# Nanobody substitutions against a Sphingomonas DUF5397 protein

The target was a DUF5397 family protein from Sphingomonas.

Target sequence: MASAAKRSEGEMVDMGTLVGTFRRFGLVGPPYEVLGPVAPAAGAEPRMRIRLLETGEETDYALAQLLLDPSED

Starting nanobody, numbered sequentially along the chain: EVQLLESGGGEVQPGGSLRLSCAASGFTISNDEMSWYRQAPGKQREWVSVIISIGHIAYAESVKGRFTISRDNAKNTLYLQMSSLRAEDTAVYYCTSKEENRIYGTIDGEYWGQGTLVTVKP

Structure prediction before any mutation:
């Protein structure tokens, strides 16, 4: 019995699966909708366009931070 | 005091391999977003790869399939395994850390090492 309960480091991110989903800034922050990837500036880290649900404002948000944020139902 | 100390750079032939290390002190790397950046002479700094605290990884398109980011939480050390190196990979490589705040979804601090030079001979 060699069941690997070890959480896999190195999971690759499929940005397409994030589009149309809802998340929130950390545990207590406001919710937002993920709209789609931003065309990368040369050398910049990846970003996603998001819409703040409370204000309707759209902004670009780092993929690394987005992935840490919890899902919102 | 937070410190990030890169090592493992050097000269290598095209197609060769190197492993970069980044030893962290003053914080626990498994709690942070850890990244590699690089800067070639005369160019702007460019993002290479990231691993976030919960283990998700991403790479710049220019290095995908050739570079592997990893960490050893017991040694508090971040790694970048580089293979199939090309002349355009010549740069100073920097280890970075962003202090994640999971309550507010913010970054509380950002730290950089001094860098390690990788030279891929033409």
């Amino acid at each position: 019995m060699a069941s690997a309960a070890k959480r896999s480091e190195g999971e690759m991110v499929d940005m397409g699966t994030l589009v149309g989903t809802f998340r929130r800034f950390g545990l207590v922050g406001p919710p937002y909708e993920v709209l789609g990837p931003v065309a990368p500036a040369a050398g910049a880290e990846p970003r996603m366009r998001i819409r703040l649900l409370e204000t309707g404002e759209e902004t670009d948000y780092a993929l690394a931070q987005l992935l840490l944020d919890p899902s919102e139902d | 005091e937070v410190q990030l100390l890169e090592s493992g750079g050097g000269e290598v032939q095209p197609g060769g391999s190197l492993r970069l290390s980044c030893a962290a002190s003053g914080f626990t790397i498994s709690n942070d977003e850890m990244s590699w950046y690089r800067q070639a002479p005369g160019k702007q700094r460019e993002w290479v790869s990231v691993i976030i605290s919960i283990g998700h990884i991403a790479y710049a398109e220019s290095v995908k399939g050739r570079f592997t980011i990893s960490r050893d939480n017991a040694k508090n050390t971040l790694y970048l395994q580089m293979s199939s190196l090309r002349a355009e990979d010549t740069a100073v490589y920097y280890c970075t850390s962003k202090e994640e705040n999971r309550i507010y979804g913010t970054i509380d601090g950002e730290y950089w090492g001094q860098g390690t030079l990788v030279t891929v001979k033409p």

All structures and changes in binding described here were computed, and none was confirmed by measurement.

## CDR3 and the target helix

The first design made the substitution G105S in the binder's CDR3, and predicted binding was weaker. The glycine had lightly brushed target F25, G26, Y61, Q65 and D69. The serine variant could not be placed reliably, so crowding was only a possible explanation. The starting nanobody remained the incumbent, the best design so far and the base for the next.

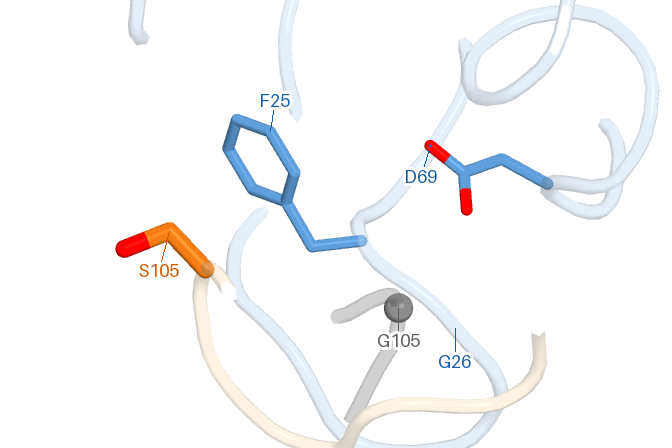
G105S is overlaid on the earlier pose near target F25, G26 and D69, with the old residue gray, the new one orange and the target blue. Only one of the repeated predictions is pictured each time, with dashes for its possible hydrogen bonds; some don't hold up in repeat predictions, and the text doesn't count them.

I52T, in CDR2, was predicted to impair binding and was dropped. Isoleucine had rested against A64, L67 and L68 on the target helix, whereas threonine lost L67. The salt bridge from binder R71 to target E9 also disappeared. A hydroxyl group probably suited this nonpolar patch poorly.

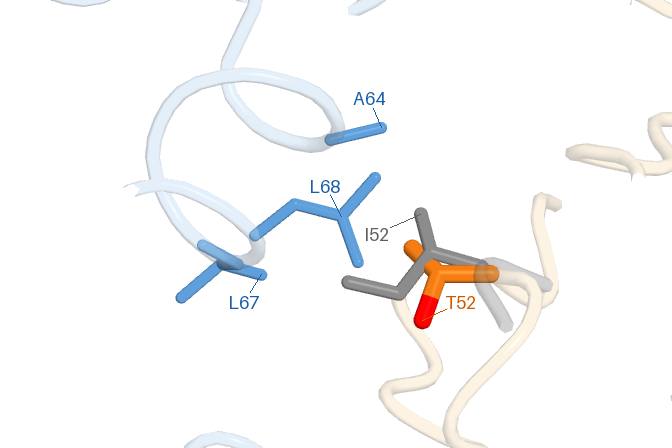
I52T is shown with target A64, L67 and L68.

H56L in CDR2 and E100Y in CDR3 came together, and predicted binding was much stronger. Leucine kept the histidine's contacts with target V13 and L67 and added E11. Tyrosine lay against target L68, as glutamate had, but also hydrogen-bonded to its backbone and to target D69. Removing a negative charge near that aspartate may have helped, although neither substitution was tested alone. This design became the incumbent.

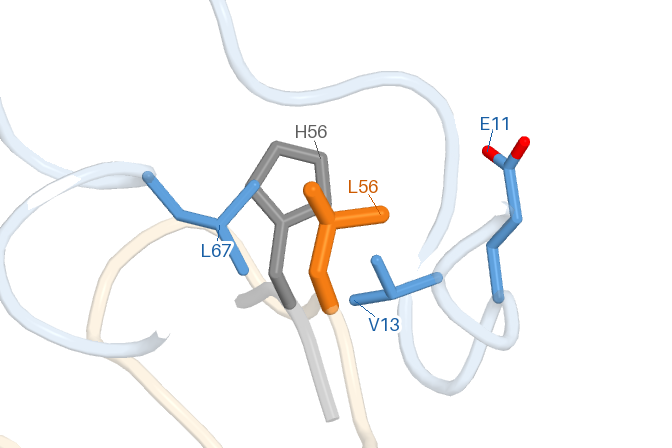
H56L is shown with target E11, V13 and L67.

On this new background, I52T was again expected to reduce affinity. This time threonine kept target A64 and L67 but lost L68, once more suggesting a poorer match to the hydrophobic helix face. The incumbent stood.

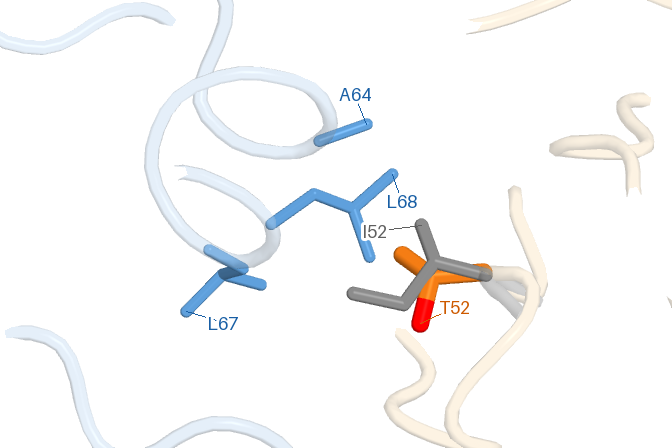
I52T appears beside target A64, L67 and L68.

## The target loops and the helix face

Combining G55T in CDR2 with I103S in CDR3 made predicted binding much weaker, and neither was kept. In the incumbent, G55 had formed a backbone hydrogen bond with target G10, while I103 had bonded to the backbone of target L27 and V28 and leaned on the V28 side chain. The variant gave no reliable model, so the loss could not be traced to either site.

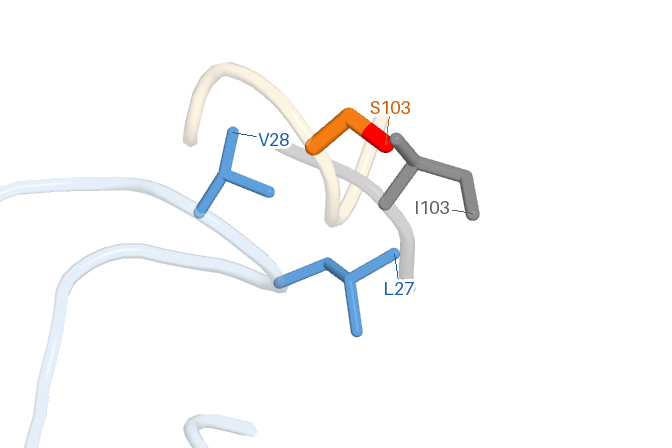
I103S is shown with target L27 and V28.

The CDR2 pair I52T and I57T was predicted to impair binding and was set aside. T57 kept the backbone bonds to target E11 and V13, and exchanged packing against target M12 for a hydrogen bond to its backbone. T52 retained the helix contacts, but binder G105 lost a bond to target Q65. Given its earlier results, I52T was the likelier cause.

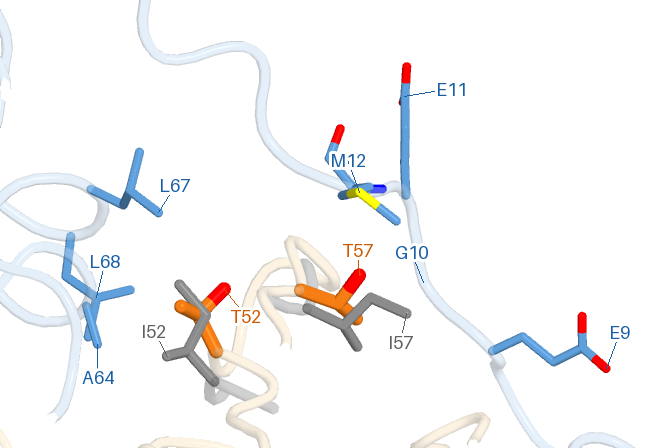
I57T and I52T are shown with target E9, G10, E11, M12, A64, L67 and L68.

E33I, in CDR1, was expected to enhance affinity and joined the incumbent. Glutamate had touched target A64 while lying close to the like charge of target E45. Isoleucine kept the A64 contact and reached target L68. The gain plausibly came from relieving repulsion and covering more of the nonpolar helix face.

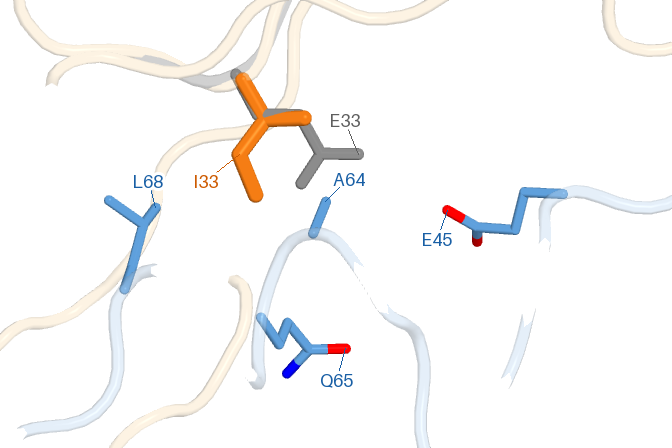
E33I is shown with target E45, A64, Q65 and L68.

With I57T in CDR2 and R102F in CDR3, predicted binding was stronger, and both were carried forward. Threonine preserved the backbone pairing with target E11 and V13 and added hydrogen bonds to the backbone of target G10 and E11. Phenylalanine kept the arginine's backbone bond to target L27 and also packed against that leucine. Each side chain seemed to suit its surroundings, one polar and one hydrophobic, but their contributions could not be separated.

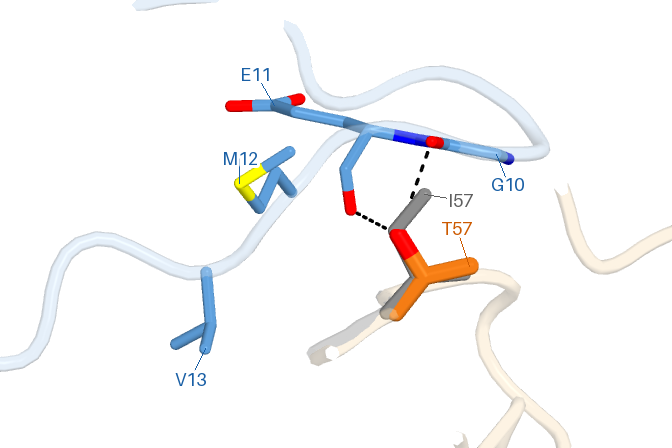
I57T appears beside target G10, E11, M12 and V13.

G55H in CDR2 with G105L in CDR3 was predicted to impair binding severely, leaving the incumbent in place. Both glycines had bonded through their backbones, G55 to target G10 and G105 to target Y61 and Q65. No trustworthy pose emerged for the variant. Side chains may have obstructed the close approach that glycine allows at either position.

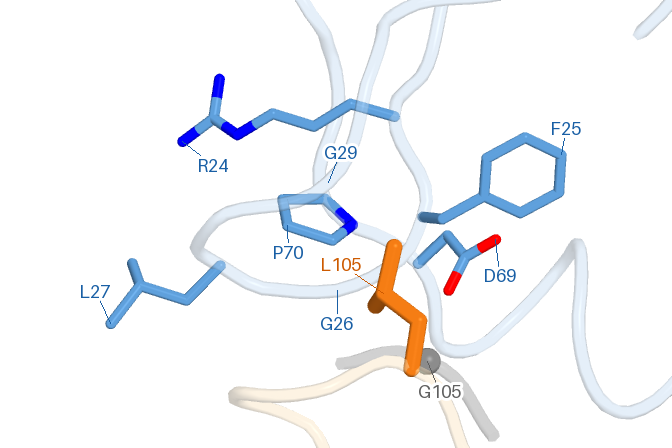
G105L is overlaid on the earlier pose with target R24, F25, G26, L27, G29, D69 and P70.

## Around target L68 and V28

I52V in CDR2 and Y100I in CDR3 left predicted binding about the same, so the incumbent stayed. Valine maintained the contacts with target A64, L67 and L68. It resembles threonine in shape, which hinted that polarity had been the trouble with I52T. I100 still touched target L68 but gave up the Q65 contact and the D69 hydrogen bond, so those appeared dispensable, at least in this pairing.

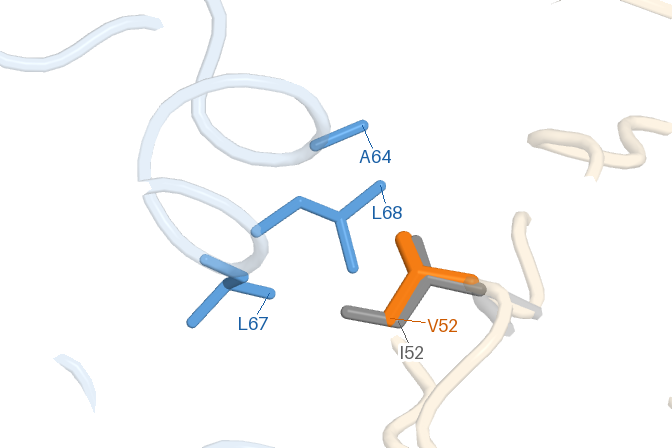
I52V is shown with target A64, L67 and L68.

Y104S, in CDR3, was expected to leave affinity essentially unchanged and was not adopted. Tyrosine had lain against target V28, whereas serine only grazed target F25 and G26. The ring apparently contributed little.

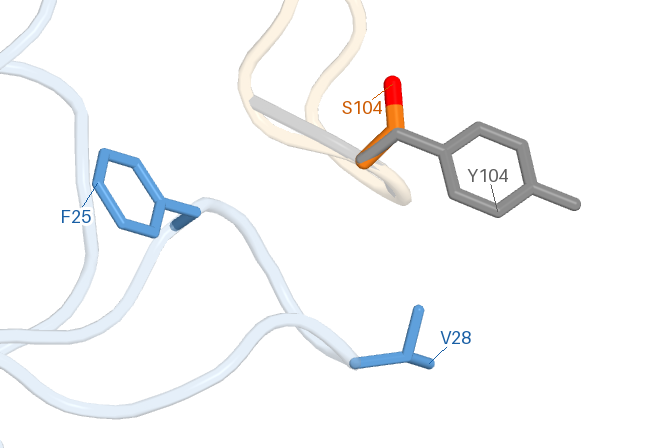
Y104S is shown with target F25 and V28.

Predicted binding was much weaker with I33F in CDR1 and Y100W in CDR3, and the pair was discarded. F33 kept target A64 and L68 and added Q65. W100 held on to target L68 but lost Q65 and the D69 bond, and binder G105 lost its bond to target Y61. The same losses had been tolerated in the Y100I design, so they did not explain the drop. Larger rings may have competed for room on the helix.

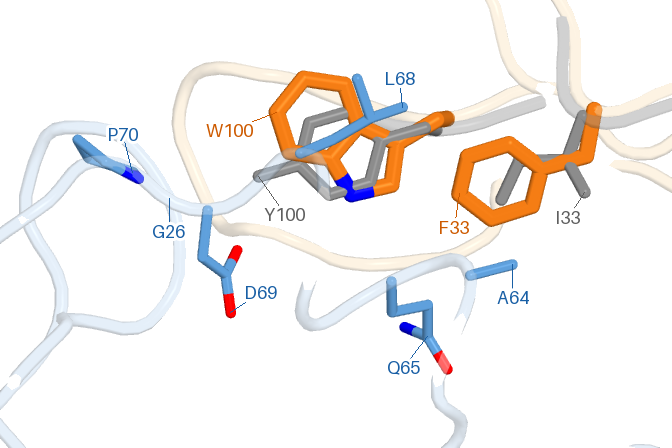
Y100W and I33F are shown with target G26, A64, Q65, L68, D69 and P70.

L56R in CDR2 with Y104F in CDR3 was expected to reduce affinity, and the incumbent held. Arginine touched target V13 in place of E11, forming no salt bridge with that glutamate, and binder Y100 lost contact with target Q65. F104 met target V28 just as tyrosine had, which made the charged residue at binder position 56 the more probable cause.

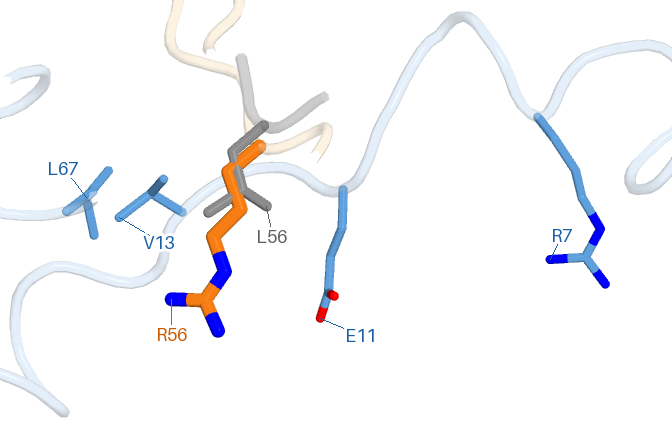
L56R appears with target R7, E11, V13 and L67.

## CDR3 along target F25 to G29

The next design paired I54L in CDR2 with G105F in CDR3 and was predicted to impair binding. Leucine preserved the contact with target L68. F105 packed against target F25 and G29 in place of the glycine's backbone bonds to target Y61 and Q65. Binder Y100 found new contacts, but binder I103 lost its hold on target L27 and V28, suggesting that the ring had displaced the loop. Neither substitution was kept.

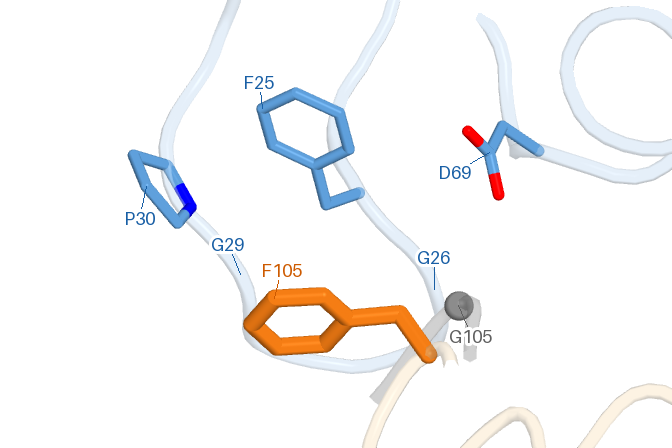
G105F is shown with target F25, G26, G29, P30 and D69.

I103Q and Y104I, both in CDR3, had little effect on predicted binding and were not carried forward. Glutamine lost the packing against target V28 but kept the backbone bonds to L27 and V28, while I104 only skimmed the target. This stretch seemed to depend more on its backbone than on its side chains.

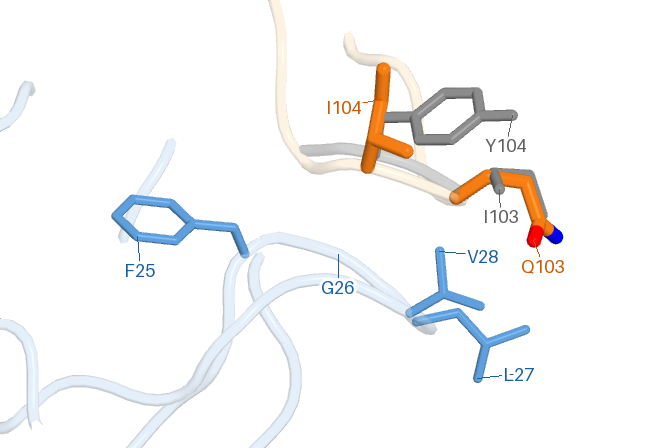
I103Q and Y104I are shown with target F25, G26, L27 and V28.

Expected affinity was also about level for the CDR3 pair F102P and Y104F, so the incumbent remained. Proline gave up the packing against target L27 but retained the backbone bond, presumably through its carbonyl, since it has no amide hydrogen. F104 still rested on target V28.

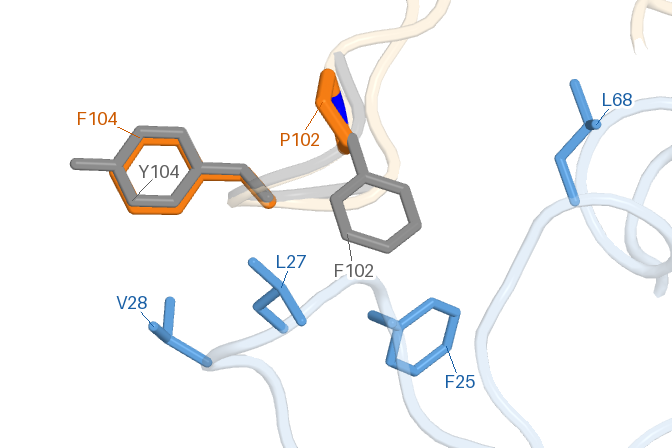
Y104F and F102P appear with target F25, L27, V28 and L68.

I103L with Y104F made no appreciable difference to predicted binding and did not replace the incumbent. Leucine shifted its packing from target V28 to L27 while the backbone bonds persisted, and F104 stayed against V28. This again fitted a segment held mainly by its backbone.

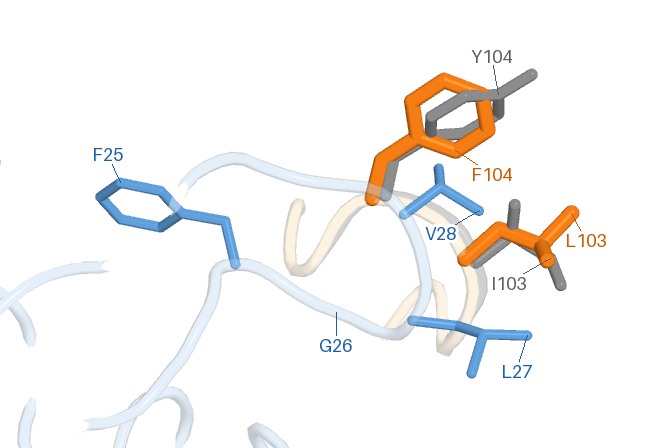
I103L and Y104F are shown with target F25, G26, L27 and V28.

## The interface as a whole

The best design carried E33I, H56L, I57T, E100Y and R102F. Its interface was modelled with confidence, and its predicted binding was much stronger than that of the starting nanobody.

Final sequence: EVQLLESGGGEVQPGGSLRLSCAASGFTISNDIMSWYRQAPGKQREWVSVIISIGLTAYAESVKGRFTISRDNAKNTLYLQMSSLRAEDTAVYYCTSKEYNFIYGTIDGEYWGQGTLVTVKP

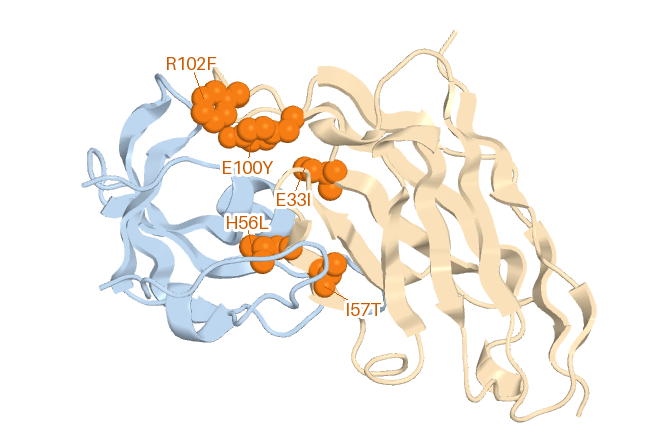
The final complex is shown with the target pale blue, the binder pale orange and the side chains that differ from the start as orange spheres.

The predictions favored moderately sized hydrophobic residues on the target helix face formed by A64, L67 and L68: isoleucine at binder position 33, and isoleucine or perhaps valine at 52. Binder L56 and Y100 were favored as a pair, as were T57 and F102. Backbone hydrogen bonds tied CDR2 to target G10, E11 and V13, and CDR3 to target L27 and V28. Binder positions 102 to 104 accepted varied side chains where that pairing survived, while glycine was preferred at 105 and, on less direct evidence, at 55. Binder W47 against target E45 and P46, and salt bridges from binder R71 and K98 to target E9 and E45 respectively, also supported the modelled interface, but these residues were never varied.

The predictions argued against a negative charge at binder position 33, threonine at 52 and a side chain at 105. They also disfavored F33 and W100 together and, less certainly, arginine at 56.